A nanobody for the helical face of an Rrf2 family regulator from Halobacteriovoraceae

The residue to learn first at this site is a lysine on one of the target's helices, because the binder meets it with two kinds of chemistry at once: an acid that pairs with its charge, and nonpolar side chains that lie against its long carbon chain. The target is an Rrf2 family transcriptional regulator from Halobacteriovoraceae, and the chain used here may be only one domain of it. The binder is a nanobody. No binding has been measured for any of these designs; the structures are computed models, and the outcomes are predictions as well.

Target sequence: MKKNSRTSVAIHSVLHLSMMDRPVTSEELGQCQNTNPVMIRRILGDLKKAEIVDSEKGHGGGWILLKSPKAITFQDIFMALNDSLLPSPIELDEGENCLIMKEICSTMDEFLDEAEILLAKKLSKITIQSLINQIPKTN

Starting nanobody sequence: QVQLQESGGGLVQPGGSLRLSCAASGDVSSINLMGWYRQSPGKQRELVATINSLGQALHVYSVKGRFTISRENAKNAWYLQMNSLKPEDTGVYYCHAILYNAEESWGQGTQVTVSS

In silico complex, binder last:
């Protein structure tokens, strides 16, 4: 996972929210991640549209989780951000008549769709709670 | 634990439509990902579509534009709307659940036959 990708910021933010008993501001989330609060607001806005998080009405309130960490998966977060896990399929121009090119596009579409569903199945088994459980204890 | 029961299968002509239903009972709040699988004669069981707890759906290429997976939270029910059915869609359709603890549950299956 790339540092400061939309997905990494979302997962980190949700993990941060899961560890707090209070609303957390975009500024606080950004400080922990060295990430611009504007980017935090955009990403958490997408998570809010997907009903993973919420914020105070009217203005710049804190963020809270709407779901238990046990009920938030990596799959939920990836889908909420509309991030593609795989390359986009090759699109044919309208009127394409080359049988070989049509067969290539069809084969790639089938492969990518099957692969995306397999990844979704695997990502659905990784919860935010499972990340919490993997945090090492200190001496 | 979760129990799944499919219904809505049957015989339909090519080009026709069917709607499969999956009713869940037991600890339904533990359901994370629901899916529909099918097993055509002589083939392995294959995934057709999934829908997560947020209502986000994925469909395999062969059914995109024809099938739609959906959910109805109030009834603990999931559906597969199957339009423009083709003979190759014939098979036994299974409802499948992945729980948040990673356990899986299967329904008993419902037969769909697309034939003149």
């Amino acid at each position: 996972m790339k540092k400061n990708s939309r997905t990494s910021v979302a997962i980190h933010s949700v993990l941060h929210l899961s560890m707090m008993d209070r609303p957390v501001t975009s500024e606080e989330l950004g400080q922990c991640q060295n990430t611009n609060p504007v980017m935090i607001r955009r990403i958490l806005g997408d998570l809010k549209k997907a009903e993973i998080v919420d914020s105070e009405k009217g203005h710049g309130g804190g963020w809270i989780l709407l779901k238990s960490p046990k009920a938030i998966t990596f799959q939920d977060i990836f889908m909420a951000l509309n991030d593609s896990l795989l390359p986009s399929p090759i699109e044919l121009d309208e009127g394409e008549n080359c049988l070989i090119m049509k067969e290539i596009c069809s084969t790639m579409d089938e492969f990518l769709d099957e692969a995306e569903i397999l990844l979704a199945k695997k990502l659905s088994k990784i919860t935010i709670q499972s990340l919490i459980n993997q945090i090492p204890k200190t001496n | 634990q979760v129990q799944l029961q499919e219904s809505g299968g049957g015989l339909v002509q090519p080009g026709g439509s069917l709607r499969l239903s999956c009713a869940a009972s037991g600890d339904v709040s533990s359901i994370n990902l629901m899916g529909w699988y099918r097993q055509s004669p002589g083939k392995q069981r294959e995934l057709v579509a999934t829908i997560n707890s947020l209502g986000q759906a994925l469909h395999v290429y062969s059914v995109k534009g024809r099938f739609t997976i959906s959910r109805e939270n109030a009834k603990n029910a999931w559906y597969l709307q199957m339009n423009s059915l083709k003979p190759e869609d014939t098979g036994v359709y299974y409802c499948h659940a992945i729980l948040y603890n990673a356990e899986e549950s299967w329904g008993q299956g419902t037969q769909v036959t697309v034939s003149s």

Residues are counted sequentially along each chain, not by an antibody numbering scheme. The lysine is the target's K125. In the starting model the binder's E104 forms a salt bridge with it, while I98 and A102, also in CDR3, rest against it. I98 touches the target's K121 too, and Y100 sits on A71 and T73. From CDR1, N32 hydrogen-bonds to the backbone of the target's S124, and L33 lies on that same serine. CDR2 covers another patch: N52 hydrogen-bonds to the target's Q75, L54 contacts I52 and D76, Q56 meets M79, and L58 spans M79, E116 and I117. Framework residues complete the surface, with L47 and V60 on the target's I117, Y61 along D109, E110 and D113, and K64 in a salt bridge with D113.

The first candidate carries Q56M, in CDR2. It brings a large predicted gain and becomes the running best. The old glutamine hydrogen-bonds to the backbone of the target's M79 and lies against its side chain; the new methionine gives up that bond and contacts both M79 and A80. A flexible, nonpolar side chain probably suits these two nonpolar neighbors better than an amide does. Other contacts shift as well: L33 reaches the target's K121, N52 adds a hydrogen bond to D76, and L54 touches K67, while L58 lets go of E116.

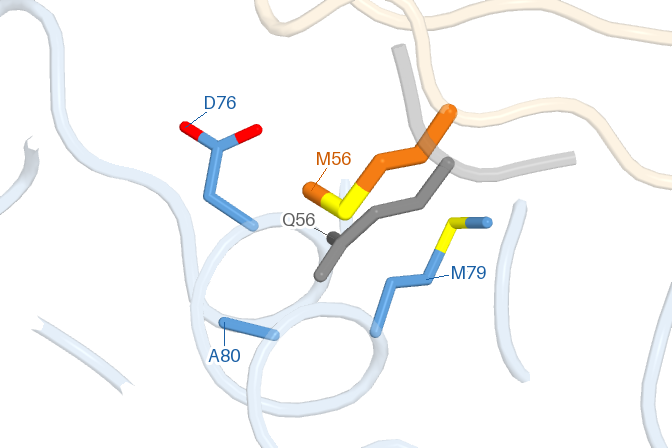
Close-up of Q56M, with the old side chain in gray, the new one in orange, and the target's D76, M79 and A80 in blue. Dashes in these pictures mark polar contacts in a single prediction; the discussion ignores those that don't recur across predictions.

The next candidate tests H59A, at the end of CDR2. The prediction puts it level with the running best, which stays as it is. The histidine only grazes the target's I117, and so does the alanine. Removing most of a side chain that does so little would be expected to change little.

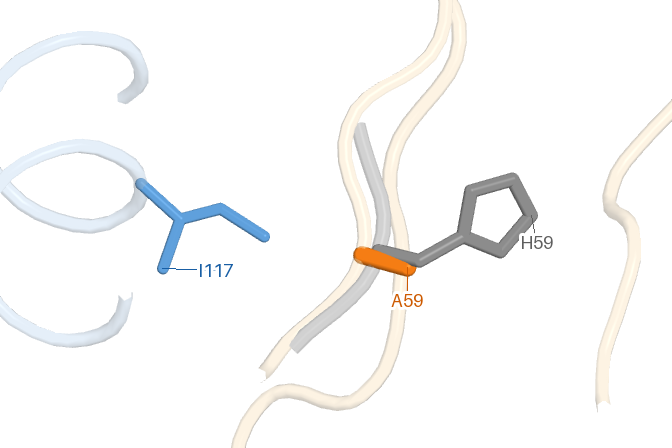
Close-up of H59A beside the target's I117.

M56R returns to the position that now holds methionine. This is a large predicted loss, and the methionine is kept. M56 touches the target's M79 and A80, whereas the arginine candidate gives no model reliable enough to read contacts from. The likely problem is a positive charge placed where the neighbors are nonpolar.

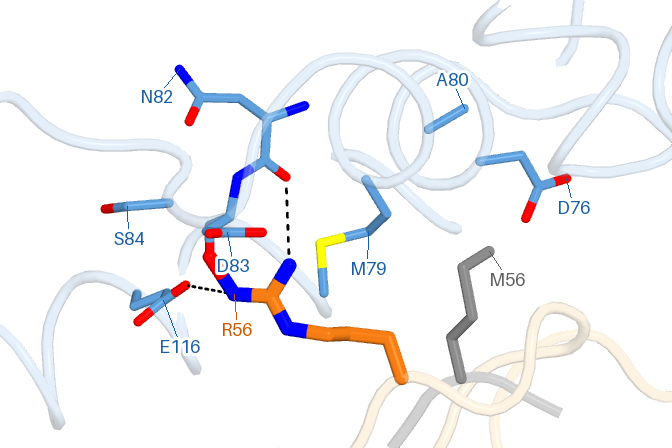
Close-up of M56R with the target's D76, M79, A80, N82, D83, S84 and E116.

In CDR3, the swap I98W comes out far behind in the prediction, so I98 remains. The isoleucine lies against the target's K121 and K125. With tryptophan the interface is no longer placed with confidence, and its new contacts can't be described. Tryptophan is much larger than isoleucine, and a lack of room is one plausible reading.

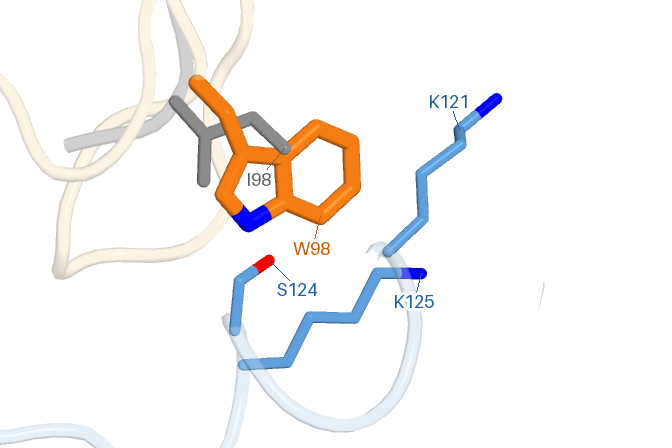
Close-up of I98W with the target's K121, S124 and K125.

I98S goes the other way in size at the same position. The candidate shows a predicted loss, clear but smaller than the tryptophan's, and is not carried forward. The serine keeps no lasting contact with the target, so both lysine contacts go. L33 also comes away from K121 and S124, and L47 from I117, although the binder's K64 gains a packing contact with D113. A short polar side chain probably offers too little nonpolar surface to replace isoleucine.

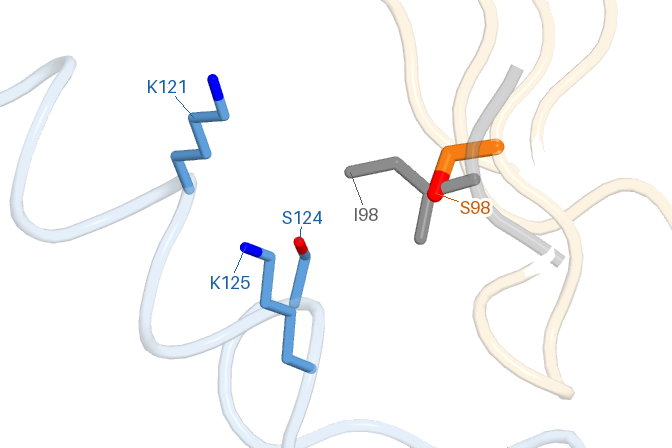
Close-up of I98S with the target's K121, S124 and K125.

L33I, in CDR1, exchanges one branched nonpolar side chain for another of the same size. It is predicted to be worse than the running best, and L33 stays. The leucine touches the target's K121 and S124; the isoleucine keeps only S124. Hydrogen bonds from Y37 to K121 and from N52 to Q75 disappear, as does I98's contact with K121. New contacts form elsewhere, including a hydrogen bond from S53 to K67, but they evidently don't compensate. The different branching may be enough to disturb the fit around K121.

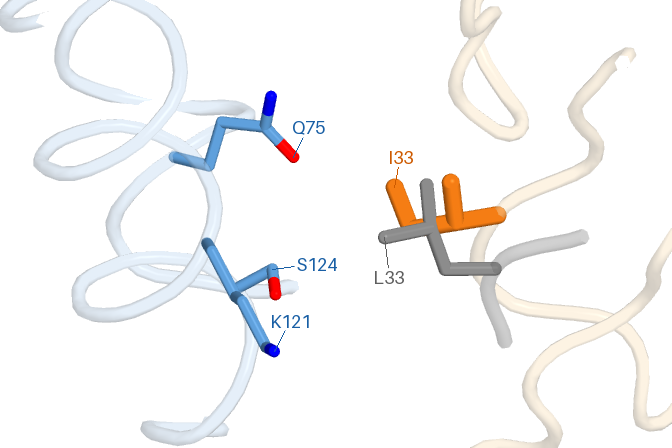
Close-up of L33I with the target's Q75, K121 and S124.

L33E places an acid at the same position, within reach of the target's K121. The predicted loss is large, and leucine is retained. A salt bridge might seem likely here, yet the model doesn't settle on a trustworthy arrangement, so none can be claimed. The inference is that this position needs nonpolar surface more than it needs charge.

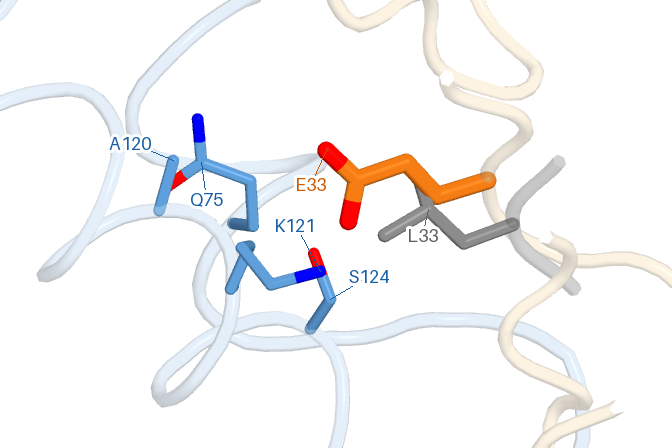
Close-up of L33E with the target's Q75, A120, K121 and S124.

N52L, in CDR2, replaces an amide with a nonpolar side chain of similar size. It falls far behind in the prediction, and N52 stays. In the running best the asparagine hydrogen-bonds to the target's Q75 and D76. Leucine's side chain can't form either bond, which probably accounts for much of the loss, though the candidate has no dependable pose to confirm it.

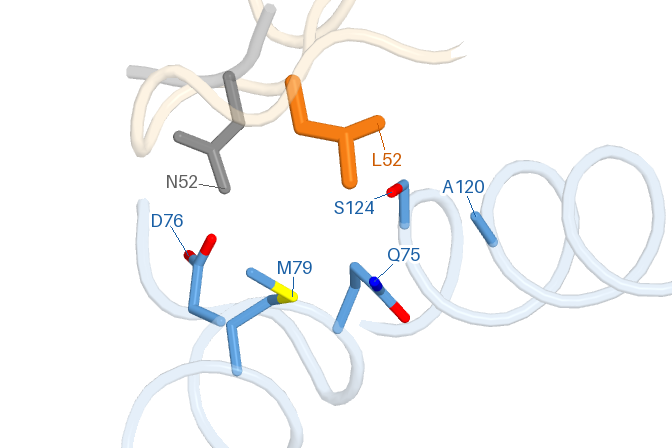
Close-up of N52L with the target's Q75, D76, M79, A120 and S124.

M56L asks whether any nonpolar side chain will do at position 56. The answer from the prediction is a large loss, so methionine holds its place. Leucine still contacts the target's M79 but no longer touches A80. It is shorter than methionine, and the missing reach is a reasonable explanation, even if one lost contact looks small beside the size of the drop.

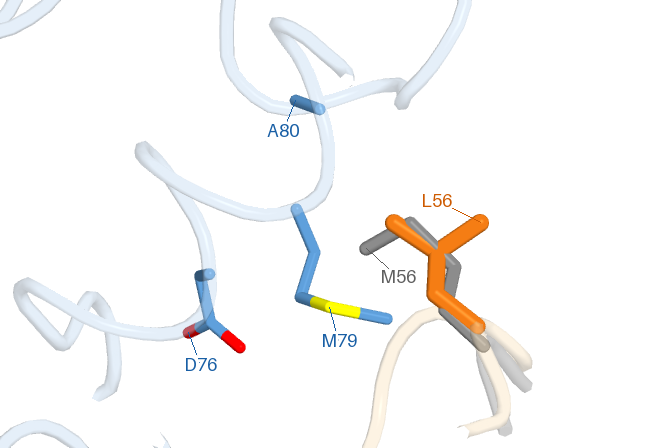
Close-up of M56L with the target's D76, M79 and A80.

Y100I, in CDR3, trades an aromatic side chain for a smaller aliphatic one. The candidate is predicted to be worse, and Y100 is kept. The tyrosine lies on the target's A71 and T73; the isoleucine moves to K70. N32 loses its hydrogen bond to the backbone of S124 and packs on T73 instead, and L33 leaves K121. A102 and E104 gain packing on K125, so the contacts are mixed and don't single out a cause.

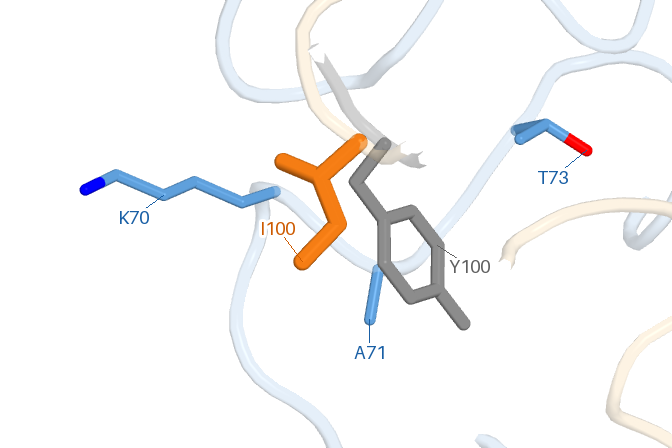
Close-up of Y100I with the target's K70, A71 and T73.

L33F puts an aromatic ring at the CDR1 position. It comes out ahead in the prediction and becomes the running best, joining Q56M. Where leucine touches K121 and S124, phenylalanine also takes in the target's Q75 and A120. Its larger nonpolar surface likely makes the difference. T50 now contacts I117, and A102 and E104 pack on K125, while N52 gives up its bond to D76 and Y100 its contact with T73.

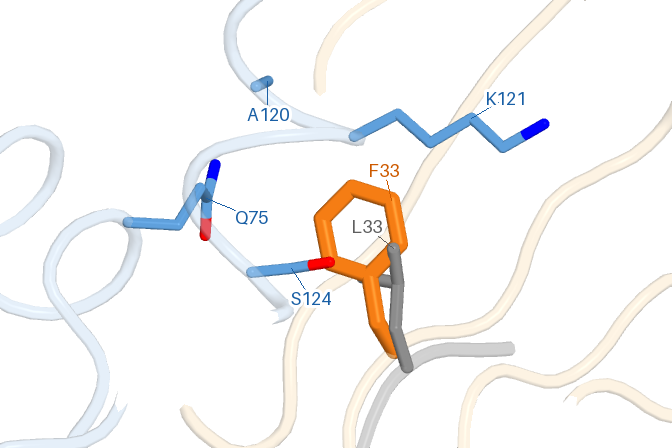
Close-up of L33F with the target's Q75, A120, K121 and S124.

T50V, in CDR2, swaps a hydroxyl for a methyl with almost no change in size. The predicted loss is large, and T50 remains. The threonine's one listed contact is with the target's I117, a nonpolar partner that valine might be expected to suit. The contacts therefore don't explain this result, and the candidate's uncertain pose adds no clue.

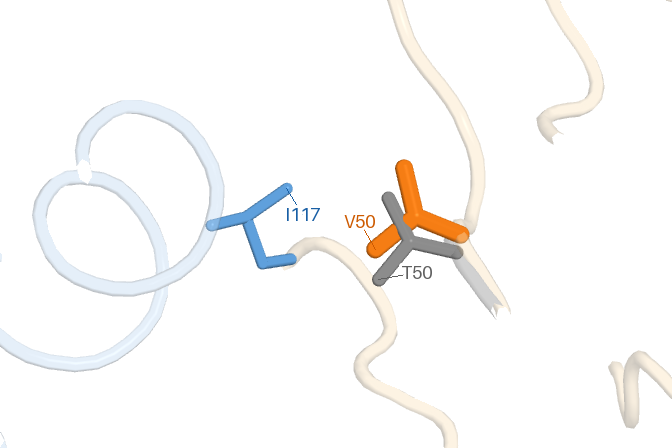
Close-up of T50V beside the target's I117.

N52T keeps a polar group at position 52 but shortens the side chain. It too is a large predicted loss, and asparagine stays. In the running best N52 hydrogen-bonds to the target's Q75; the threonine candidate has no pose firm enough to show whether any bond survives. Together with N52L, this suggests that the amide itself matters, not polarity alone.

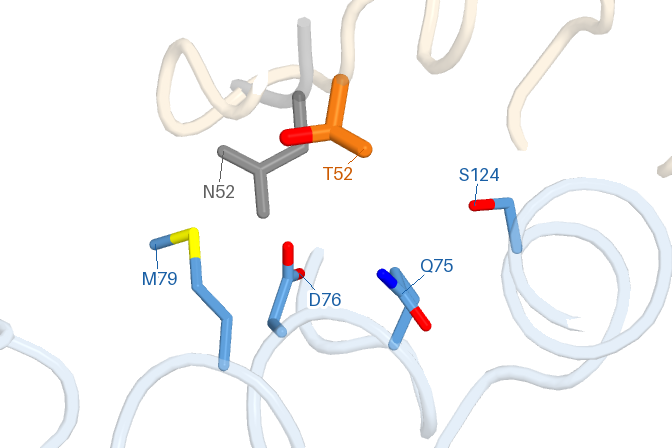
Close-up of N52T with the target's Q75, D76, M79 and S124.

Y100T revisits the CDR3 tyrosine, now with F33 in place. This is a predicted gain, and the candidate becomes the running best, carrying Q56M, L33F and Y100T. The tyrosine's contact with A71 gives way to a threonine contact with the target's K70. N32 exchanges its bond to the backbone of S124 for one to the backbone of K70 and packs on T73; L58 regains E116, and I98 leaves K121. Isoleucine also reached K70 and did worse, so that contact alone can't be the reason. Threonine's polarity may help, but the two swaps were tried with different residues at position 33.

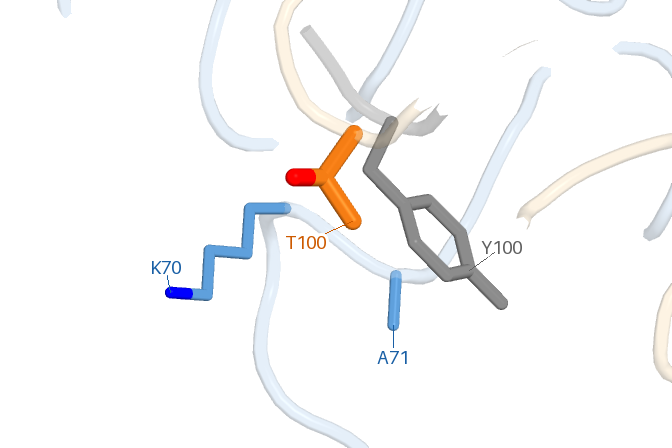
Close-up of Y100T with the target's K70 and A71.

A102P, further along CDR3, makes no real difference in the prediction, and A102 is left in place. Alanine and proline both lie against the target's K125. Both are small and nonpolar, which fits the even result.

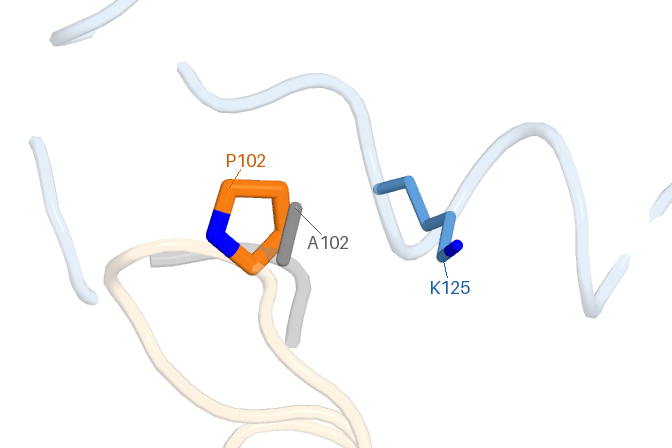
Close-up of A102P beside the target's K125.

S53P, in CDR2, is predicted to be worse, and S53 stays. The serine has only marginal contact with the target's K67, A71 and D76, and the proline is no better placed. The change shows up in its neighbors: M56 loses A80, while L54 gains A50 and I98 regains K121. Proline's rigidity may disturb the loop that positions M56.

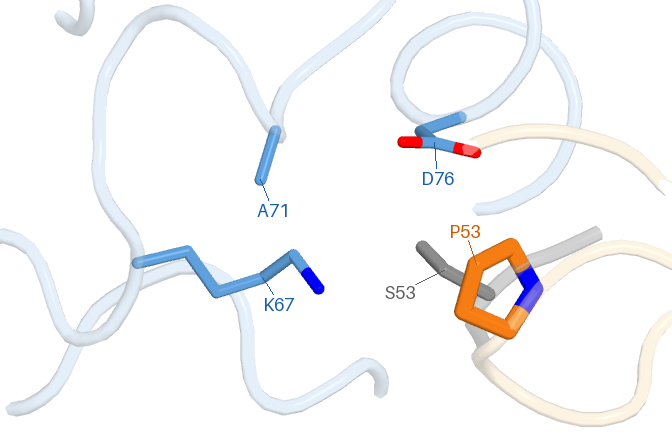
Close-up of S53P with the target's K67, A71 and D76.

The overall best is therefore the starting nanobody with Q56M, L33F and Y100T, a large predicted gain over where it began.

Final nanobody sequence: QVQLQESGGGLVQPGGSLRLSCAASGDVSSINFMGWYRQSPGKQRELVATINSLGMALHVYSVKGRFTISRENAKNAWYLQMNSLKPEDTGVYYCHAILTNAEESWGQGTQVTVSS

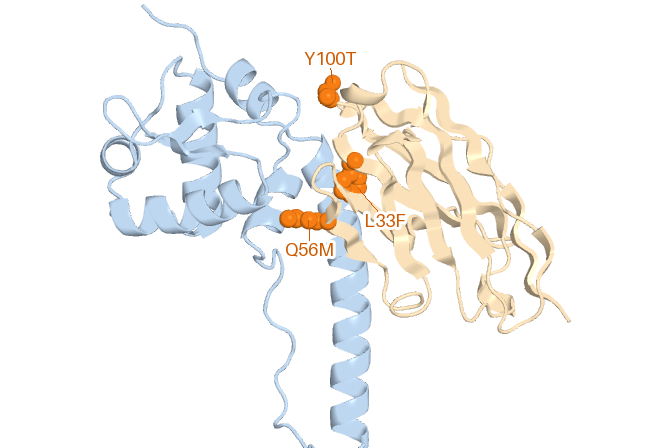
The whole final complex, with the target in pale blue, the binder in pale orange, and the side chains that differ from the start as orange spheres.

What this target wants from a binder, as far as the predictions favor anything, is a nonpolar core with a few well-placed polar contacts. Position 56 favors methionine against M79 and A80; glutamine, leucine and arginine all fare worse. Position 33 favors a broad aromatic side chain across Q75, A120, K121 and S124, and an acid there is best avoided. Position 98 favors a mid-sized nonpolar residue near S124 and the lysines, neither as large as tryptophan nor as small and polar as serine. Position 52 should stay asparagine for its bond to Q75, and T50 should be left alone even though the reason is unclear. At position 100 threonine is favored over tyrosine once F33 is present, while isoleucine did worse than tyrosine before that swap. Positions 59 and 102 tolerate the changes tried, but proline at 53 is a risk. The charged pairs, E104 with K121 and K125 and K64 with D113, were never varied; they suit the charges they face and are sensible to keep.